User: What is the target?

Reply: It is an RNA recognition motif (RRM) domain from Arabidopsis thaliana polypyrimidine tract-binding protein homolog 3.

User: The target sequence is: NRILLVTIHHMLYPITVDVLHQVFSPYGFVEKLVTFQKSAGFQALIQYQVQQCAASARTALQGRNIYDGCCQLDIQFSNLEELQVNYNND
The starting binder, a nanobody, is: QVQLAESGGGLVQPGGSLRLSCSASGGTFSISIMGWYRQAPGKQRELVASILDAGRVYTNYADSVKGRFTISRDNVEKRVYLEMNNLKPEDTAVYYCNARLPFSEYWGQGTQVTVSS

Computed backbone of the complex, before any changes:
């Protein structure tokens, strides 16, 4: 699947969309990126153009701390085929 | 890679002021956590102040410098500053500029600050 579900553990510093783009862009073109806060922690869904890019990103990044001692990446493949951008999400 | 260059150190009397400057080149400055650390002879390097711009500005200061030192940054010029007021002999140290980016950390060469009468 070309969409990753990223959970960030042990956040001592806020992680922004800009940081996530910097982290994930080396592995391929990121078409869509959305973040959200869940009871399980801070999460993001990251859509690459092709599955190979998502697979490469997961292999390279799984378990790494974005900053020393902080912000550990926990990356799983999503079952979603396409992220939908909703307007007026009241 | 990121290169960091400090300036503004020197000799100053107790109660005086200094402003340290650090210029950064390379990397993505806007997502960096910038900081100043200091190391006195025979002591471990310690955090003095840090600053992150992530929608709003987040700063952190060592207890020993709160109210006397102010960290700020200029994302256009890629500079970080440490305004040091009411300096004390205990502030004597080499001050290092530090940049943390995703998966990497960079240090300047340091600038000496000496507070002595």
Where do they meet?

Reply: The site combines target helix residues, including Val19, Val23 and Leu61, with loops carrying Tyr13, Pro14 and Arg64 through Asp68. Numbering runs sequentially along each chain, without an antibody scheme. Every structure and outcome here is computed, and none is measured.

User: Binder Ser104, in CDR3, has no steady target contact. What does Ser104Gly do to affinity?

Reply: Predicted affinity stays about level, so the parent sequence, the best so far, stands. Glycine makes no steady contact either, though binder Pro102 now meets target Tyr67. The serine side chain seems dispensable.

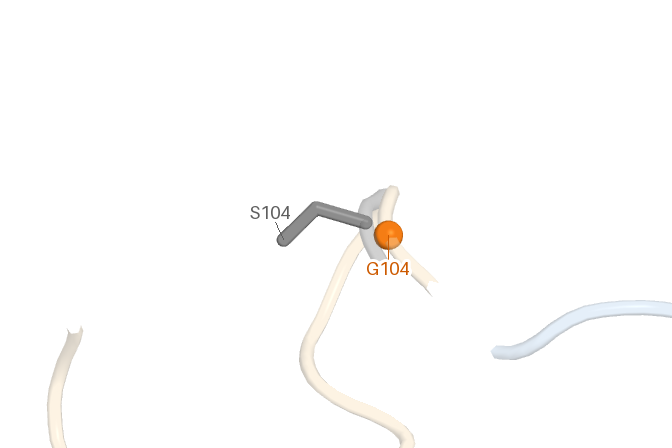
Ser104Gly has no target residue near enough to draw; close-ups show the old side chain gray, the new one orange and target residues blue. Throughout, dashed lines are the polar contacts of just the one model drawn; some don't hold up in repeat predictions, and the text doesn't count them.

User: Binder Ile33, in CDR1, rests against target Tyr13 and Tyr67. Does Ile33Thr reduce affinity?

Reply: Yes, predicted affinity falls sharply, and the mutant has no reliable binding position. Threonine is smaller and more polar, so it probably covers those aromatic rings poorly.

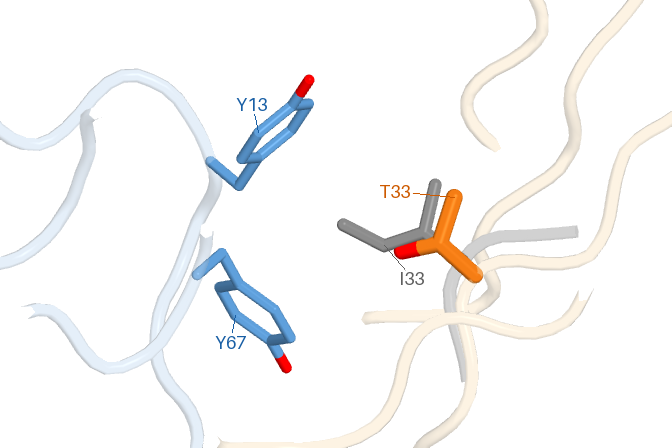
Ile33Thr with target Tyr13 and Tyr67.

User: Does Ile33Gly, at that same tyrosine contact, compromise recognition?

Reply: Yes, predicted recognition suffers badly, again without a trustworthy placement. Glycine has no side chain, which supports the idea that the tyrosines need a hydrophobic partner.

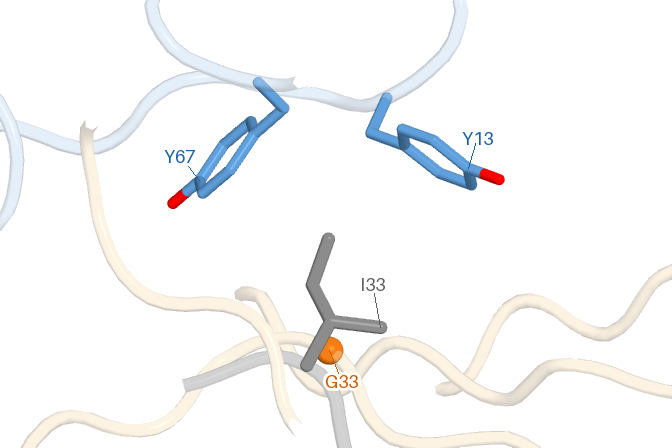
Ile33Gly with target Tyr13 and Tyr67.

User: Binder Phe103, in CDR3, nestles against target Val23, Leu61, Arg64, Asn65 and Ile66, and its backbone hydrogen-bonds to that of Ile66. Would you keep Phe103Trp or drop it?

Reply: Drop it; predicted binding is weaker. Tryptophan retains those contacts and binder Pro102 gains target Tyr67, so contacts alone don't explain the loss. The larger ring may fit less comfortably.

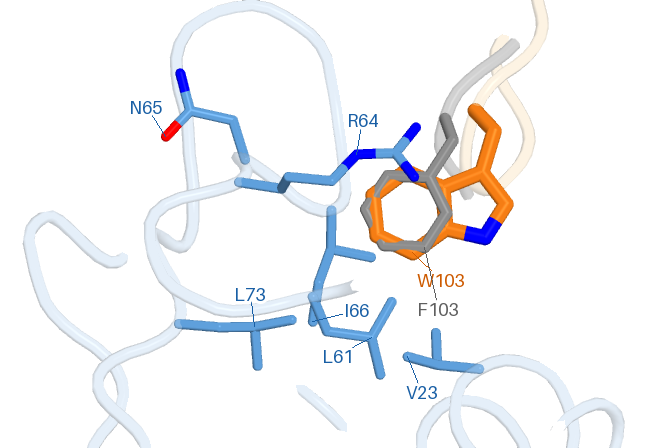
Phe103Trp with target Val23, Leu61, Arg64, Asn65, Ile66 and Leu73.

User: Binder Leu52, in CDR2, touches target Pro14. What does Leu52Ile do to affinity?

Reply: It raises predicted affinity, and this mutant becomes the parent sequence. Ile52 lies against target Tyr13 instead, while binder Arg100 stops leaning on that ring and binder Pro102 reaches target Tyr67. Branching nearer the backbone may suit this surface better.

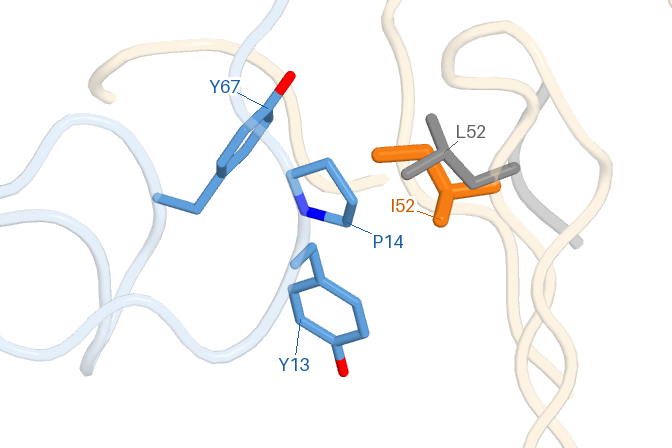
Leu52Ile with target Tyr13, Pro14 and Tyr67.

User: Binder Arg100, in CDR3, now hydrogen-bonds to the backbone of target Asp68. Does Arg100Lys reduce affinity?

Reply: No, predicted affinity increases, and the mutation joins the parent sequence. Lysine rests on target Tyr67, and binder Ala54 meets target Pro14. Tyr67 loses its contact with binder Pro102 and its hydrogen bond to the backbone of binder Ile31. Lysine's slender chain may sit better against the ring.

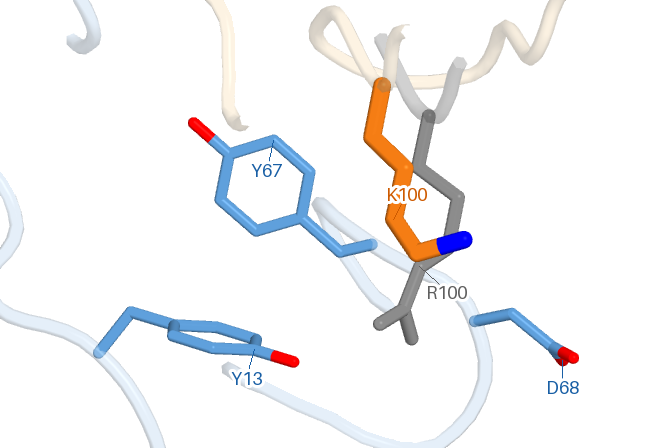
Arg100Lys with target Tyr13, Tyr67 and Asp68.

User: In CDR2, binder Ala54 touches target Pro14, while Val57 has no steady contact. Do Ala54Asp and Val57Ile together compromise recognition?

Reply: No, predicted recognition improves, and both enter the parent sequence. Asp54 has no steady contact, and Ile57 takes over at Pro14. Binder Tyr58 and Lys100 gain target Tyr13 as binder Ile52 leaves it. The interface seems to resettle, but this mutant alone cannot assign the credit.

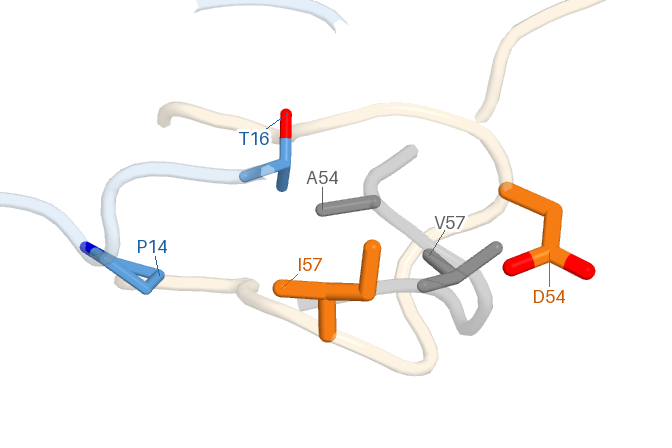
Ala54Asp and Val57Ile with target Pro14 and Thr16, the old binder laid onto the new pose.

User: Binder Glu105, in CDR3, sits near target Asp68, another negative charge. Would you keep Glu105Asn or drop it?

Reply: Either would do; predicted binding hardly shifts, so the parent sequence stays. Neutral asparagine only grazes Asp68, suggesting that the repulsion costs little.

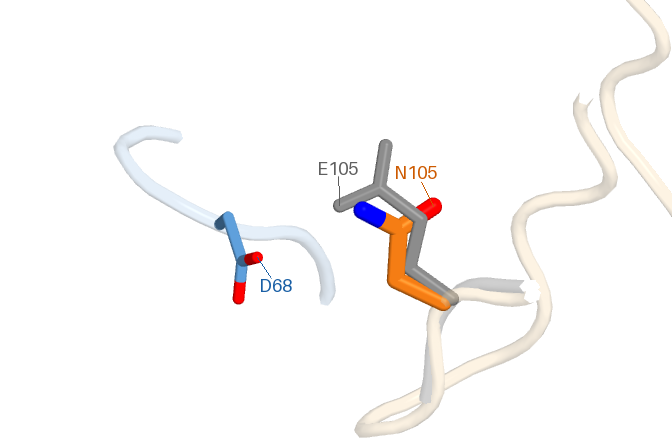
Glu105Asn with target Asp68.

User: Binder Phe103 still occupies the patch around target Val23, Leu61 and Ile66. What does Phe103Thr do to affinity?

Reply: It greatly reduces predicted affinity. The backbone hydrogen bond to Ile66 survives, but the side-chain packing disappears. Threonine is probably too short, and that bond alone seems insufficient.

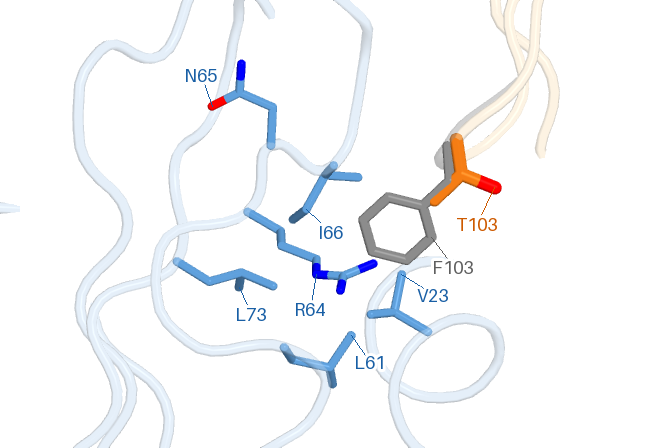
Phe103Thr with target Val23, Leu61, Arg64, Asn65, Ile66 and Leu73.

User: Binder Thr28, in CDR1, just brushes target Gln22. Does Thr28Ile reduce affinity?

Reply: No, predicted affinity is about steady, and the parent sequence is unchanged. Isoleucine makes the same glancing contact, so its extra hydrophobic surface probably has little to cover.

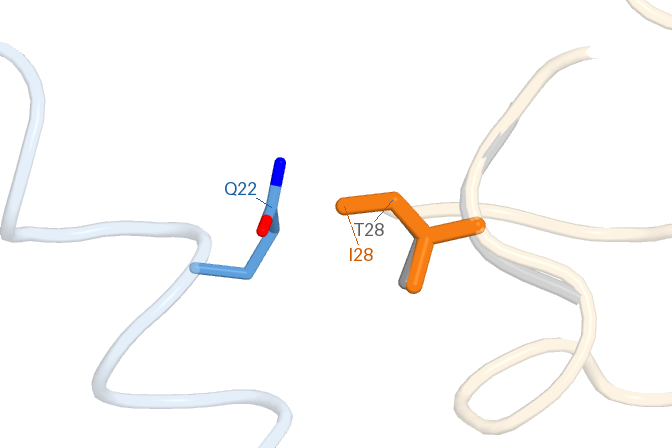
Thr28Ile with target Gln22.

User: Binder Pro102, in CDR3, sits against target Val23 and Ile66. Does Pro102Gln compromise recognition?

Reply: Yes, severely in the prediction, although glutamine keeps both contacts and adds target Val19. Losing proline may loosen the loop beside binder Phe103, and an amide is a poor match for these hydrophobic residues.

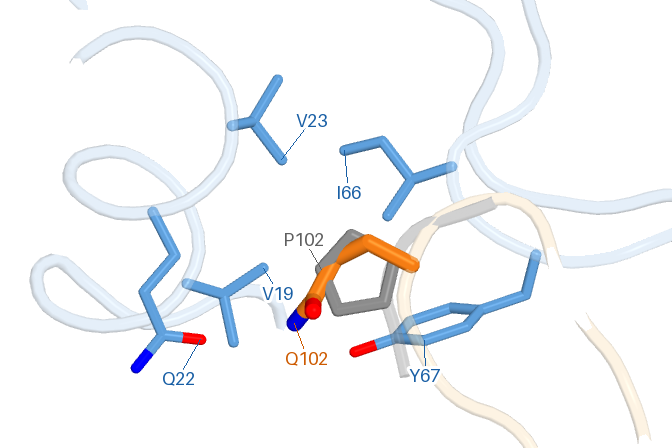
Pro102Gln with target Val19, Gln22, Val23, Ile66 and Tyr67.

User: Would you keep or drop Phe103Glu, which replaces the binder's ring beside target Val23, Leu61 and Ile66?

Reply: Drop it; predicted binding suffers greatly, and no dependable arrangement emerges. Burying a charge in this largely hydrophobic patch is probably costly, even with target Arg64 nearby.

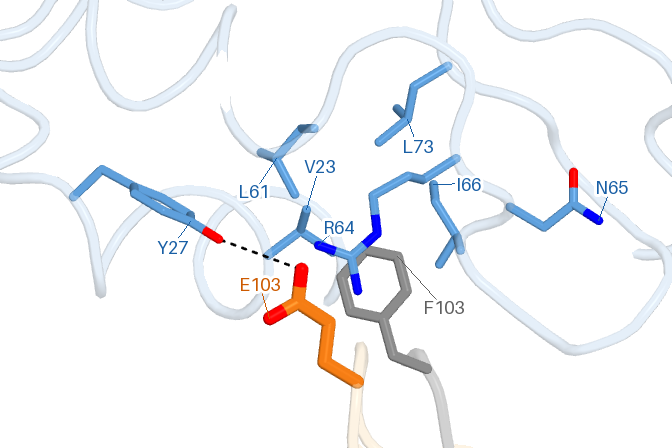
Phe103Glu with target Val23, Tyr27, Leu61, Arg64, Asn65, Ile66 and Leu73.

User: Binder Ile57 leans on target Pro14. What does Ile57Pro do to affinity?

Reply: Predicted affinity drops steeply. Pro57 makes no steady contact, while binder Asp54 now touches target Thr16. Proline restricts the backbone and lacks an amide hydrogen, so it may distort CDR2.

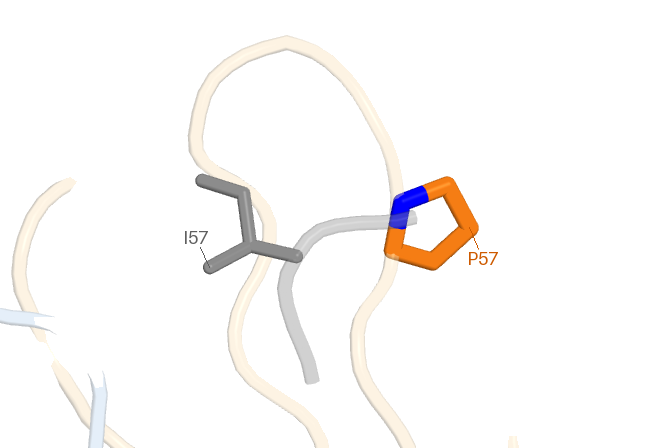
Ile57Pro, with the old binder laid onto the new pose and no target residue near enough to draw.

User: Back at binder Pro102, against target Val23 and Ile66, does Pro102Phe reduce affinity?

Reply: Yes, predicted affinity decreases greatly. Phenylalanine keeps those contacts and adds target Val19, Gln22 and Tyr67, while binder Lys100 loses Tyr67. Since polar and hydrophobic replacements both fare badly, proline's compact, rigid shape is probably what matters.

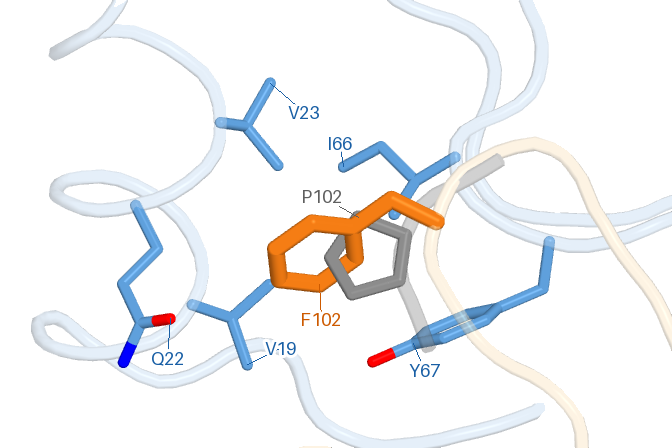
Pro102Phe with target Val19, Gln22, Val23, Ile66 and Tyr67.

User: Binder Thr28 skims target Gln22, and binder Phe103 covers the patch around target Leu61. Do Thr28Asp and Phe103Thr together compromise recognition?

Reply: Yes, predicted recognition is much poorer. Asp28 still skims Gln22, and Thr103 retains only the backbone bond to target Ile66. Binder Pro102 replaces Lys100 against target Tyr67. Phe103Thr alone is also very damaging, so it likely explains the loss.

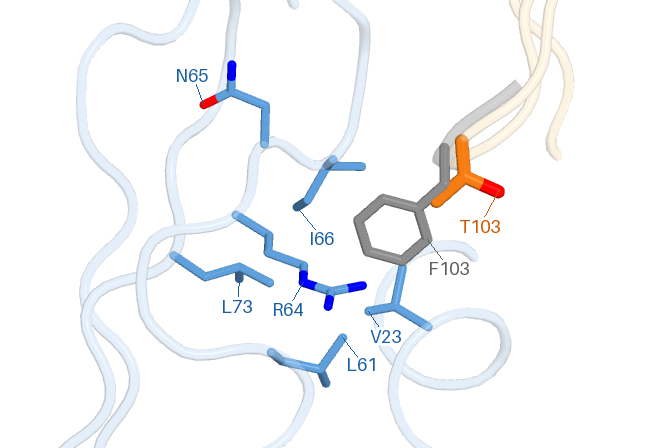
Phe103Thr with target Val23, Leu61, Arg64, Asn65, Ile66 and Leu73.

User: Binder Ile33 contacts target Tyr13 and Tyr67, and binder Pro102 contacts target Val23 and Ile66. Would you keep or drop Ile33Phe with Pro102Leu?

Reply: Drop the pair; predicted binding is far weaker, with no convincing placement. Both positions resist other substitutions, and extra bulk may crowd either, but neither mutation can be singled out.

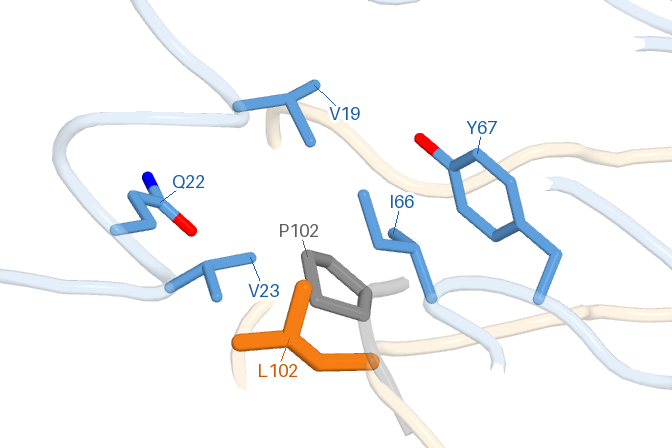
Pro102Leu with target Val19, Gln22, Val23, Ile66 and Tyr67.

User: Binder Tyr58, in CDR2, lies against target Tyr13 and Pro14, and binder Phe103 holds the patch around target Leu61. What do Tyr58Trp and Phe103Gln together do to affinity?

Reply: They cut predicted affinity sharply and leave the binder's position uncertain. Losing the ring at 103 is a plausible cause, given the other polar replacements there, but the effect of Tyr58Trp is unresolved.

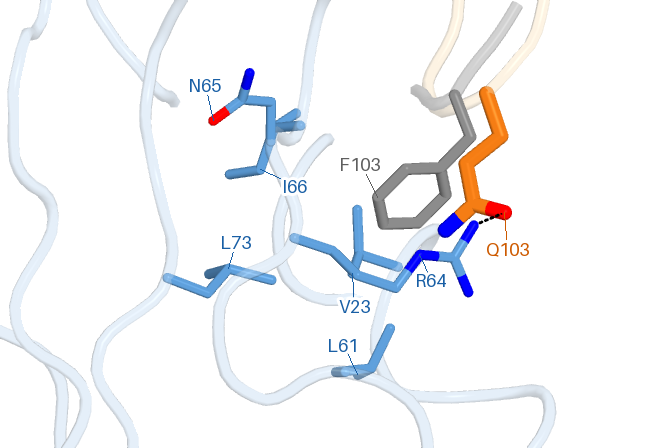
Phe103Gln with target Val23, Leu61, Arg64, Asn65, Ile66 and Leu73.

User: Does Ile57Val, at the binder's contact with target Pro14, reduce affinity?

Reply: No, predicted affinity seems steady, so the parent sequence keeps isoleucine. Valine also reaches Pro14. Because this reverses half of the earlier CDR2 pair at little cost, Ala54Asp probably supplies that gain, though Asp54's contacts don't explain how.

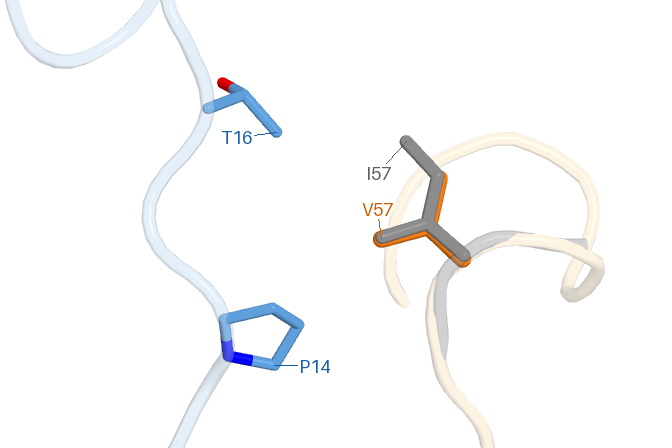
Ile57Val with target Pro14 and Thr16.

User: Which design is best overall?

Reply: The one carrying Leu52Ile, Ala54Asp, Val57Ile and Arg100Lys. It is predicted to bind far better than the start, with a confidently modelled interface.
Its sequence is: QVQLAESGGGLVQPGGSLRLSCSASGGTFSISIMGWYRQAPGKQRELVASIIDDGRIYTNYADSVKGRFTISRDNVEKRVYLEMNNLKPEDTAVYYCNAKLPFSEYWGQGTQVTVSS

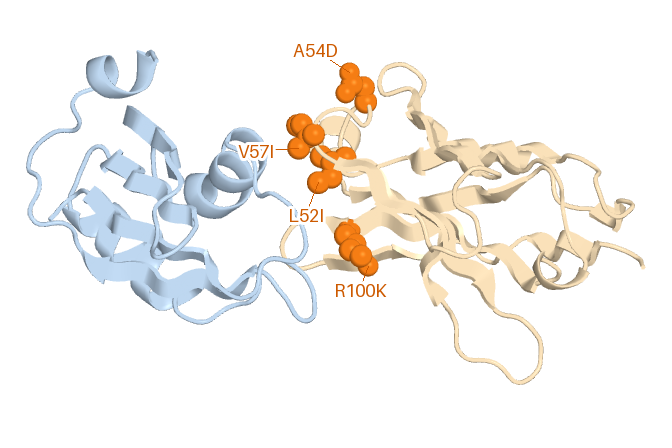
The final complex, with the target pale blue, the binder pale orange and side chains that differ from the start as orange spheres.

User: What does this target want from a binder?

Reply: The predictions favor close-fitting hydrophobic side chains. Binder Phe103 covers the patch around target Val23, Leu61 and Ile66 while bonding to the Ile66 backbone, with compact Pro102 beside it. Binder Ile33 and Lys100 meet target Tyr13 and Tyr67, and binder Ile31 rests on target Asp18 and Gln22. Around target Pro14, the predictions favor binder Ile52 and isoleucine or valine at 57, alongside Tyr58, with aspartate nearby at 54.

Binder positions 28, 104 and 105 tolerate the single substitutions tried, without predicted gain. The predictions argue against small or polar residues at 33, proline at 57, replacing Pro102, and polar, charged or larger side chains at 103.